Scientist: A phenylalanine stands out among the oily residues on one helical face of our target, biotin synthase from Thermococcaceae.

The target is: MEIEEYVRLAKPGEIVLVEYSSLSPYPEIFYKIGEERWERLVVTDFLDSGLHVIRWLKFSGKEIPTEKIKRIKVGGSSRWGKIILDMDPYKDPVVLMINFFKALVSTYKEVPGAIAVTLNHEKLLARYDYDPYLLNEVLAVPTTLIGNPLRTAFVFMNYELTEKRYLALFEEIATRVLRVQDDGTVKVLKSINLEEEGLEMKVVK

The starting nanobody, numbered sequentially like the target, is: QVQLVESGGGLVQAGGSLRLSCAASGSLTNIFGTGWYRQAPGKQRELVAAILLRIFTYYADSVKGRFTLSRDNAKNTVYLQMNSLKPEDTAVYYCNVLSDDEYWGQGTQVTVSS

In silico complex, binder last:
């Protein structure tokens, strides 16, 4: 089974954790998720994490119509995509999370078959030294929305840069867990369809 | 299906107090947050007070120290205690709940006379 076929198995309401190593070609997974359906993407981009992905793909010869991608920008300074909300992560966190949640729900209602992509929320957690109350707020968003058919979610996390305990919390709530390794191997570590567990695919042929 | 019903509004003299209630009917699960908004004539709706995950609270600067959120889990009801009311607090007050979707009440009028 090819990786582009596998990522399309995720049904509305699912949360797919894409955990990757720093040396992995994980931007290719982002491309496989979005190709031929860029207008369905709603990207939450923490601290300019998406800029690297977009530049990597461009240098690798991929063409990405970034003007079609709705982007919720959380910090950083990059201006790629169609920015629908620009959030300062250092302002009042209650107001921040309320506005964030409202923007997500509103956008998913307006985008048929929305595909939610989160780029690297663990960077924000690390900045606050994994404050348990902030962690609960961050976990509450996917927990509140799991099973909601308005979107299919893909959450990207660098497993080498995330404390194992906190990575495990996100692995627990995910319906599927994909691990992208240095050599471009993608392993299915967890799936709601148990026969898929242990499946290995290649990002690059 | 969820319905939010506000109550407790009315006319009060400046310096007085009112207690707004927001009762949810129907099944509300996985509540992310609850809040109160207000809209004065000719103005945009503004967030007055909110509580996230039952523990993180926000109050607008204009109401800090005068307004207090509280909740009764048994009655599935959120309260806004409004003290030391000013004419500037005159508005329609709306209850808002964020869960699997965004829900609004119909509003309750608060009028503060000088």
């Amino acid at each position: 089974m090819e990786i582009e076929e596998y990522v399309r198995l995720a049904k509305p309401g699912e949360i797919v954790l894409v955990e990757y190593s720093s040396l992995s070609p994980y931007p290719e997974i982002f491309y496989k998720i979005g190709e031929e359906r860029w207008e369905r993407l709603v990207v939450t981009d923490f601290l300019d994490s998406g800029l690297h992905v977009i530049r990597w793909l461009k240098f690798s010869g991929k063409e990405i119509p970034t003007e079609k991608i709705k982007r919720i920008k959380v910090g950083g300074s990059s201006r790629w995509g169609k920015i629908i909300l620009d959030m300062d992560p250092y302002k009042d966190p209650v107001v921040l999370m309320i506005n964030f949640f409202k923007a997500l729900v509103s956008t998913y209602k307006e985008v048929p078959g929305a595909i939610a992509v989160t780029l690297n929320h663990e960077k924000l957690l690390a900045r606050y030294d994994y404050d348990p109350y902030l962690l609960n707020e961050v976990l509450a968003v996917p927990t509140t929305l799991i099973g909601n058919p308005l979107r299919t979610a893909f959450v990207f996390m660098n497993y080498e840069l995330t404390e194992k305990r906190y990575l495990a919390l996100f692995e627990e709530i995910a319906t599927r867990v994909l691990r992208v390794q240095d050599d471009g191997t993608v392993k299915v570590l967890k799936s709601i369809n148990l026969e898929e567990e242990g499946l290995e695919m290649k990002v690059v042929k | 299906q969820v319905q939010l019903v506000e109550s407790g509004g009315g006319l009060v003299q400046a310096g007085g107090s009112l207690r707004l209630s927001c009762a949810a009917s129907g099944s509300l699960t996985n509540i992310f947050g609850t809040g109160w908004y207000r809209q004065a004539p000719g103005k945009q709706r503004e967030l007055v007070a909110a509580i996230l995950l039952r523990i993180f609270t926000y109050y607008a600067d204009s109401v800090k120290g005068r307004f207090t959120l509280s909740r009764d889990n048994a009655k599935n009801t959120v309260y806004l205690q409004m003290n030391s009311l000013k004419p500037e607090d005159t508005a329609v007050y709306y209850c808002n709940v964020l869960s699997d979707d965004e829900y609004w009440g119909q509003g309750t009028q608060v009028t503060v006379s000088s």

Colleague: Every structure and outcome here is a computer prediction, untested at the bench.

Scientist: Take Asn30Tyr/Ser99Phe/Glu102Asp. Asn30 rests on the target's Thr144, Ser99 grazes its Phe101, Thr144 and Leu145, and Glu102 forms a salt bridge with its Lys102. What happens?

Colleague: That mutant is predicted to be severely damaging. No reliable pose emerges, so the cause is unclear, and we keep the starting design.

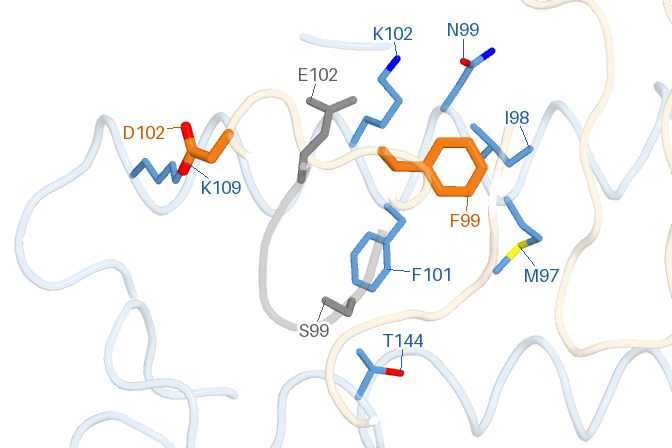
Ser99Phe and Glu102Asp overlaid on the earlier pose near target Phe101, Lys102 and Thr144, with old side chains gray, new ones orange and target residues blue. The close-ups each come from a single predicted structure, whose polar contacts are dashed; the text follows the consensus of the predictions, so the two can differ.

Scientist: And Leu98Ala? That CDR3 leucine lies against the target's Ile98, Phe101 and Lys102.

Colleague: The calculation strongly disfavors it and finds no convincing pose. Alanine is probably too short to cover that greasy patch.

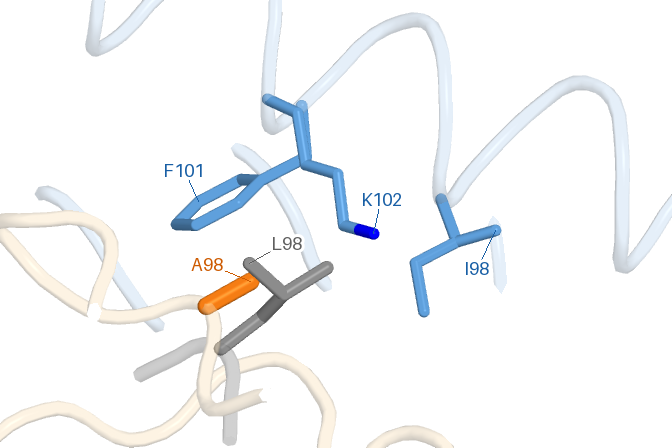
Leu98Ala beside target Ile98, Phe101 and Lys102.

Scientist: In CDR2, Leu53 touches the target's Asn136, Glu137 and Ala140, and Phe56 its Tyr133 and Glu137. What about Leu53Phe/Phe56Met?

Colleague: It is a better predicted binder and becomes the best design so far. The backbones of binder residues 53, 54 and 56 now hydrogen-bond to Glu137, while Met56 also reaches target Pro93 and Val94. The loop seems to settle around the glutamate, though neither mutation can be credited alone.

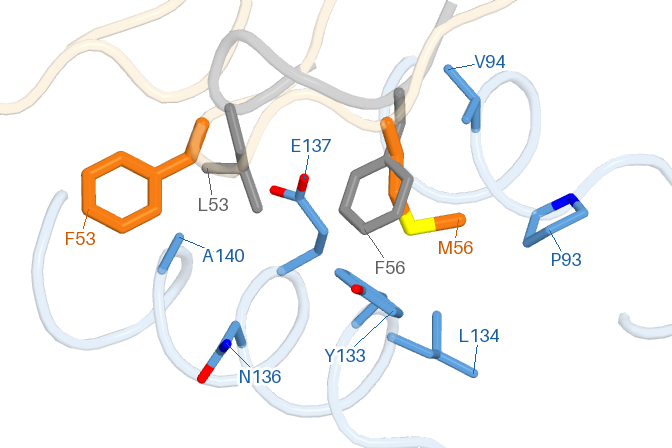
Leu53Phe and Phe56Met around target Val94, Tyr133 and Glu137.

Scientist: Phe53 now meets the target's Glu137 and Ala140, and Tyr58 covers its Asp92, Val94 and Val95. How does Phe53Leu/Tyr58Trp fare?

Colleague: It is computed to be unfavorable. Trp58 adds a hydrogen bond to Asp92, but binder residues 53, 54 and 56 lose theirs to Glu137, which may matter more.

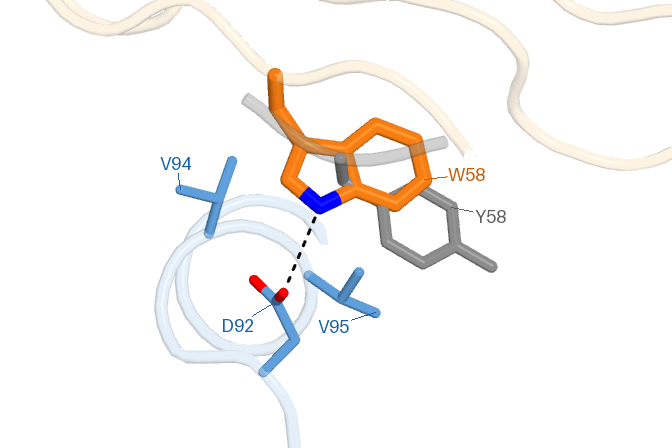
Tyr58Trp beside target Asp92, Val94 and Val95.

Scientist: Asp100 hydrogen-bonds through its backbone to the target's Asn148. What does Asp100Gln do?

Colleague: It is predicted to be tolerated, without gain, so Asp100 stays. Glutamine bonds to the backbone of target Thr144 instead, apparently an even trade.

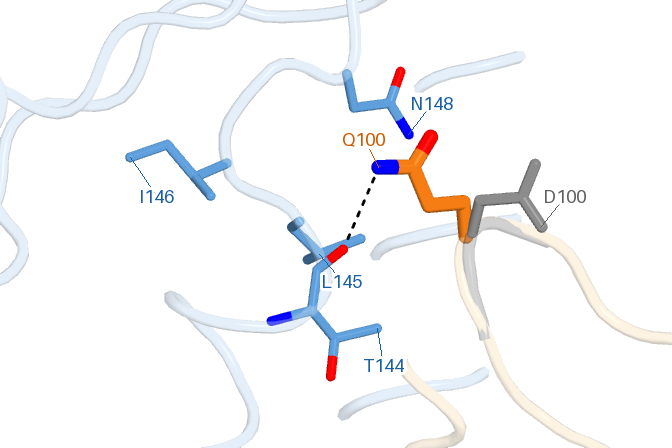
Asp100Gln near target Thr144 and Asn148.

Scientist: Consider Tyr58Ile/Glu102Trp, replacing the ring over target Asp92, Val94 and Val95 and the partner of target Lys102.

Colleague: This is a far poorer predicted binder, with no dependable pose. Losing either the aromatic cover or the charge pair could be responsible.

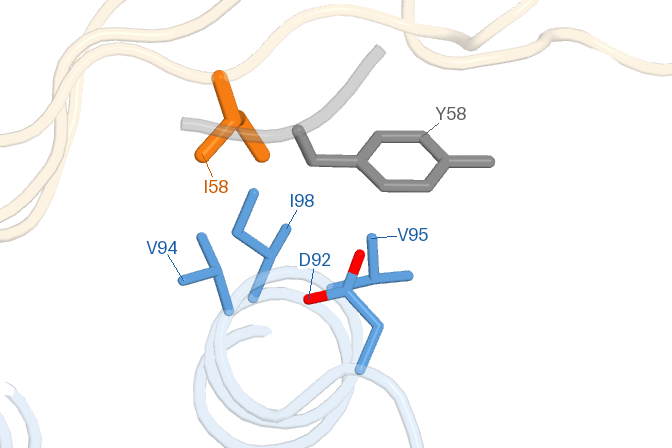
Tyr58Ile near target Asp92, Val94 and Val95.

Scientist: What about Phe32Leu in CDR1? The ring sits among the target's Met97, Phe101, Ala140 and Val141.

Colleague: The calculation disfavors it. Leucine keeps only Phe101, and neighboring binder residues shift their contacts. In this setting it seems too small to span both helices.

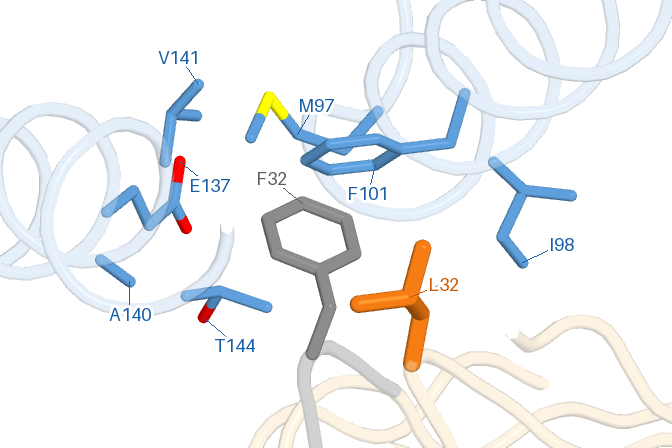
Phe32Leu among target Met97, Phe101, Ala140 and Val141.

Scientist: Leu52 nestles against the target's Val94, Met97, Ile98 and Glu137, and Asp101 pairs with its Lys109. And Leu52Trp/Asp101Thr?

Colleague: That pair is predicted to be damaging. Trp52 lies on target Ile98 and Phe101, the salt bridge disappears, and Met56 loses its bond to Glu137. Crowding, the missing charge or both could explain it.

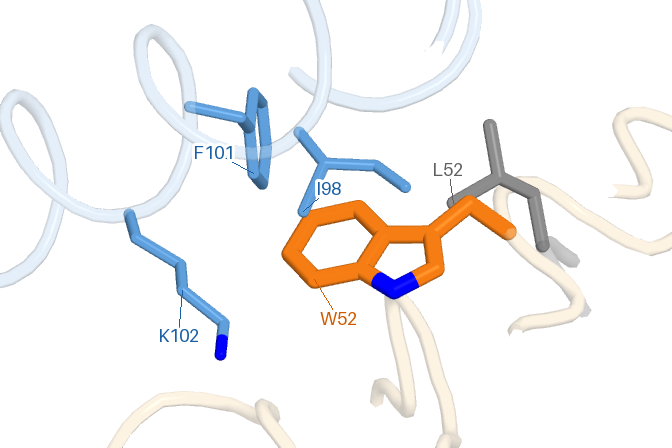
Leu52Trp near target Ile98 and Phe101, with the old binder overlaid on the new pose.

Scientist: How about Leu52Phe/Glu102Asp, changing that same leucine and the glutamate paired with target Lys102?

Colleague: The calculation is indifferent, so neither is adopted. Phe52 touches target Met97, Phe101, Glu137 and Val141, and Asp102 keeps the salt bridge. Preserving the oily and acidic characters seems sufficient here.

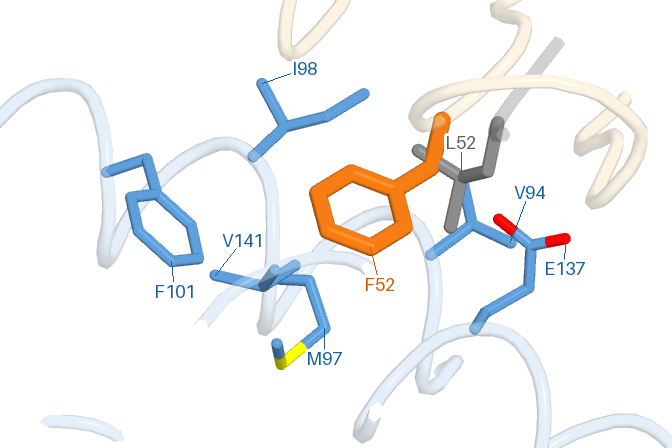
Leu52Phe among target Met97, Phe101, Glu137 and Val141.

Scientist: Arg54 leans on the target's Asn136 and Glu137, bonding to the latter through its backbone. What comes of Arg54Tyr?

Colleague: It is predicted to be advantageous, and the best design so far now carries it. Tyrosine keeps those contacts and adds target Ala140. The ring may lie better along the helix, and the arginine had no salt bridge to lose.

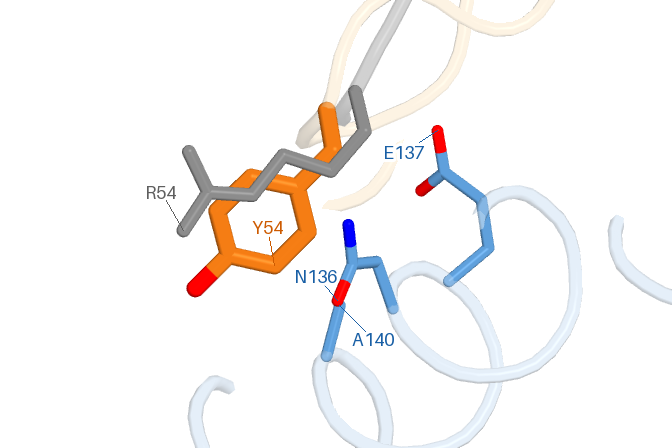
Arg54Tyr beside target Asn136, Glu137 and Ala140.

Scientist: Now Gly33Ala/Phe53Lys/Asp100Gln. Gly33 has no consistent contact, Phe53 meets target Glu137 and Ala140, and Asp100 bonds to target Asn148.

Colleague: The calculation favors this mutant, and all three mutations are carried forward. Ala33 touches target Ile98, Lys53 preserves the old contacts, and Gln100 bonds to the backbone of target Thr144 and Ile146 while retaining Asn148. Binder Asn30 also gains a bond to the backbone of target Thr143. A snugger fit is plausible, but the credit is shared, and Asp100Gln alone was neutral.

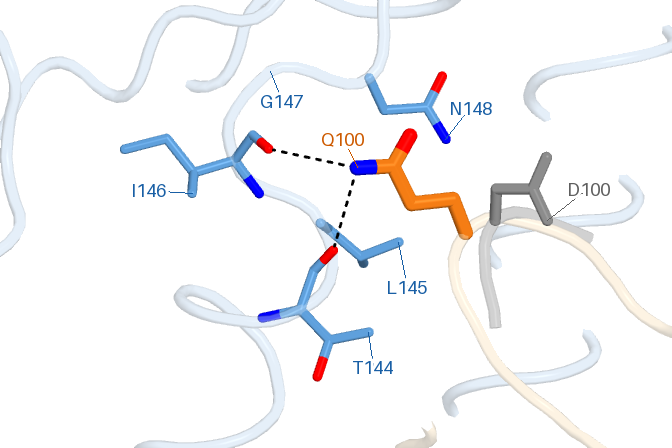
Asp100Gln along target Thr144, Ile146 and Asn148.

Scientist: What about Phe32Tyr/Tyr54Arg/Leu98Ser? Phe32 sits between the target's helices, Tyr54 on its Asn136 and Glu137, and Leu98 on its Ile98, Phe101 and Lys102.

Colleague: It is a poorer predicted binder. Tyr32 bonds to the backbone of Glu137 and Ser98 to Lys102, but the Ile98 contact goes, as does the bond from binder Tyr37 to Lys102. Shrinking Leu98 and undoing Arg54Tyr are both suspects, given the single mutants.

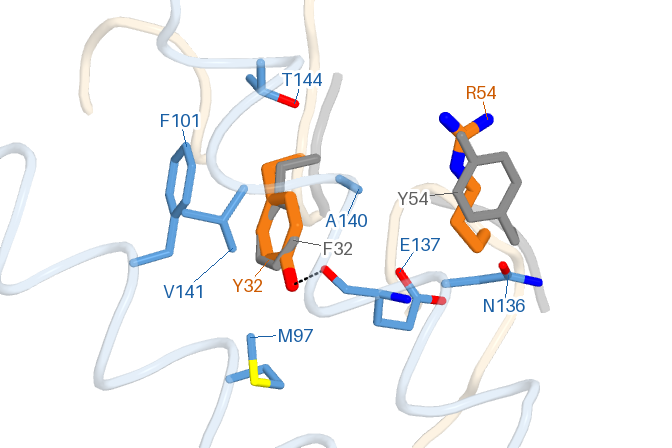
Phe32Tyr and Tyr54Arg near target Met97, Phe101 and Glu137.

Scientist: And Tyr54Gln/Ile55Asp? Both old residues bond to target Glu137 through their backbones, and Ile55 touches target Tyr133.

Colleague: It is computed to be about neutral and isn't kept. The Tyr133 contact goes, but both backbone bonds survive, which may explain why polar side chains pass here.

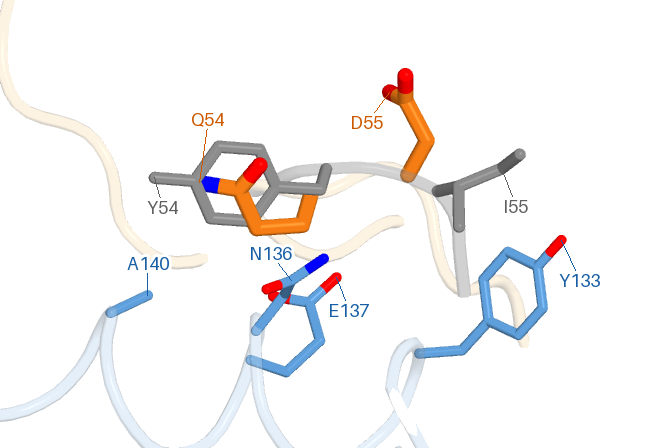
Tyr54Gln and Ile55Asp near target Tyr133, Asn136 and Glu137.

Scientist: Take Phe32Leu/Ile55Val/Ser99Tyr. Phe32 contacts target Met97, Phe101, Ala140, Val141 and Thr144, Ile55 meets Tyr133 and Glu137, and Ser99 skims the surface near Phe101.

Colleague: The mutant is predicted to be tolerated, but doesn't displace the best design so far. Val55 keeps its contacts and Tyr99 hardly engages. Leu32 now holds Ala140 and Val141 as well as Phe101, so its cost appears to depend on its surroundings.

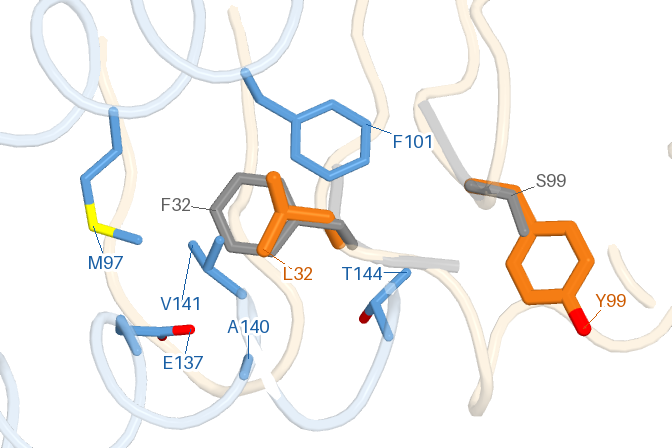
Phe32Leu and Ser99Tyr near target Phe101, Ala140 and Val141.

Scientist: What of Leu52Lys/Tyr54Gln, replacing the leucine against target Val94, Met97, Ile98 and Glu137, and the tyrosine on Asn136 and Glu137?

Colleague: It is computed to be highly unfavorable. Lys52 forms a salt bridge with Glu137, yet Gln54 loses steady contact and binder residues 53 and 55 lose their bonds to that glutamate. Since Gln54 was tolerated earlier, the lysine is the likelier cause, bringing charge into an oily spot and perhaps competing for Glu137.

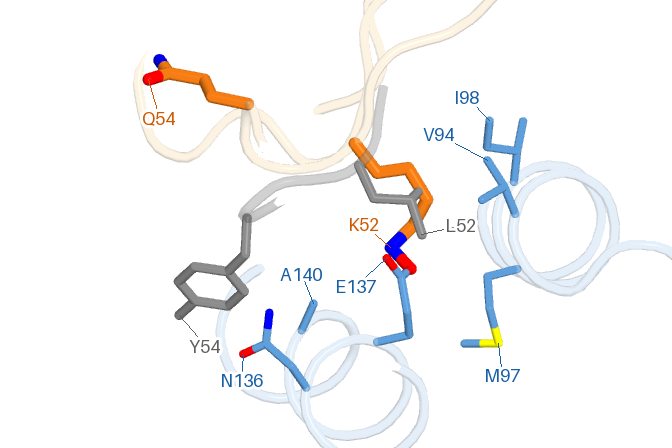
Leu52Lys and Tyr54Gln near target Met97, Ile98 and Glu137.

Scientist: And Phe32Ile/Thr57Pro/Ser99Gly? Phe32 spans the target's helices, while Thr57 only brushes its Val94 and Ser99 the area around its Phe101.

Colleague: The calculation heavily disfavors it. Ile32 misses target Met97 and Val141, Pro57 makes no lasting contact, Gly99 remains marginal, and CDR2 contacts rearrange. Proline and glycine might disturb the loop shapes, but the effects can't be separated.

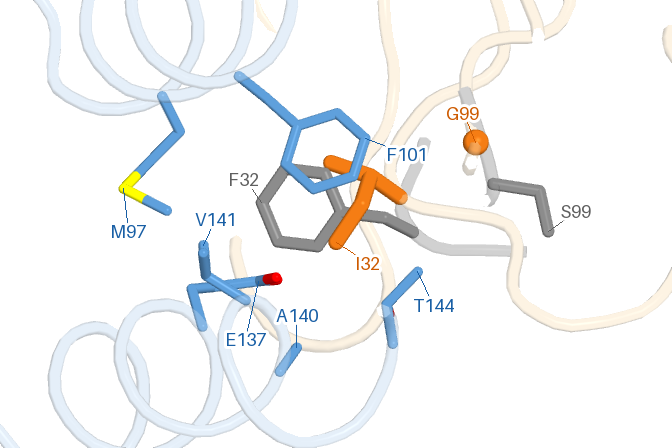
Phe32Ile and Ser99Gly near target Met97, Phe101 and Val141.

Scientist: Gln100 bonds to the target's Thr144, Ile146 and Asn148. How does Gln100Asn compare?

Colleague: It is predicted to be tolerated, and Gln100 stays. The shorter asparagine keeps only its backbone bond to Asn148, suggesting that glutamine's extra bonds add little.

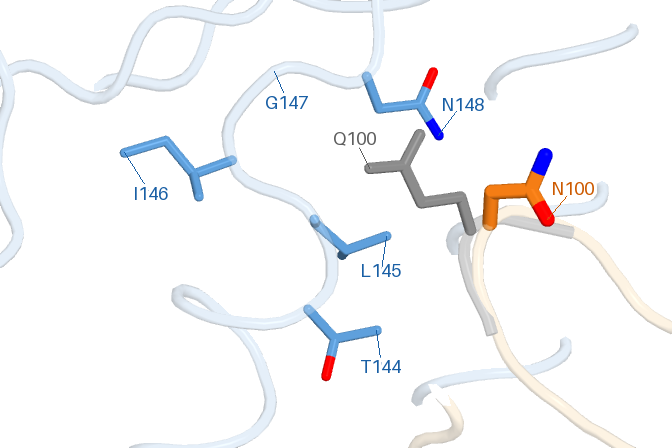
Gln100Asn along target Thr144, Ile146 and Asn148.

Scientist: Which design comes out on top?

Colleague: The one carrying Gly33Ala/Leu53Lys/Arg54Tyr/Phe56Met/Asp100Gln, a far better predicted binder than the start, with a confidently modelled interface.

Its sequence is: QVQLVESGGGLVQAGGSLRLSCAASGSLTNIFATGWYRQAPGKQRELVAAILKYIMTYYADSVKGRFTLSRDNAKNTVYLQMNSLKPEDTAVYYCNVLSQDEYWGQGTQVTVSS

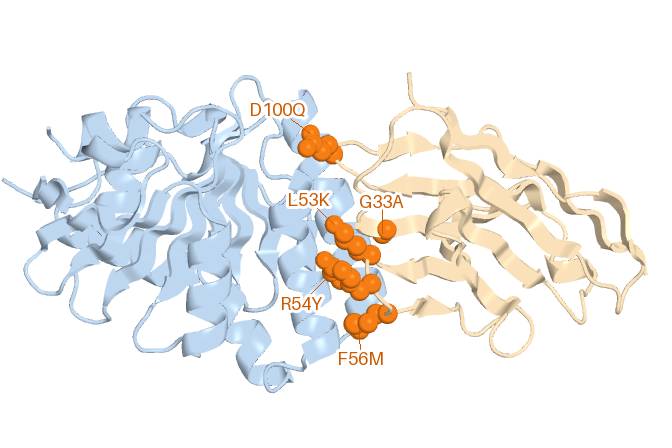
The final complex, with the target pale blue, the binder pale orange and side chains differing from the start as orange spheres.

Scientist: So what does this target want?

Colleague: The predictions favor hydrophobic cover for its Val94, Met97, Ile98, Phe101 and Val141. On the binder, that means leucine at 98, preferably phenylalanine at 32, and leucine or phenylalanine at 52. They also favor a CDR2 backbone wrapped around target Glu137, as seen with Lys53, Tyr54 and Met56, although side chains at 53 to 55 have some freedom.

Binder Tyr58 over target Val94 and Val95, and acids at 101 and 102 facing target Lys109 and Lys102, look worth keeping, though they were only changed in combinations. Position 100 accepts aspartate, asparagine or glutamine. The predictions argue against shrinking Leu98, and more tentatively against lysine or tryptophan at 52, or any new polar contact gained at the expense of the backbone bonds to Glu137.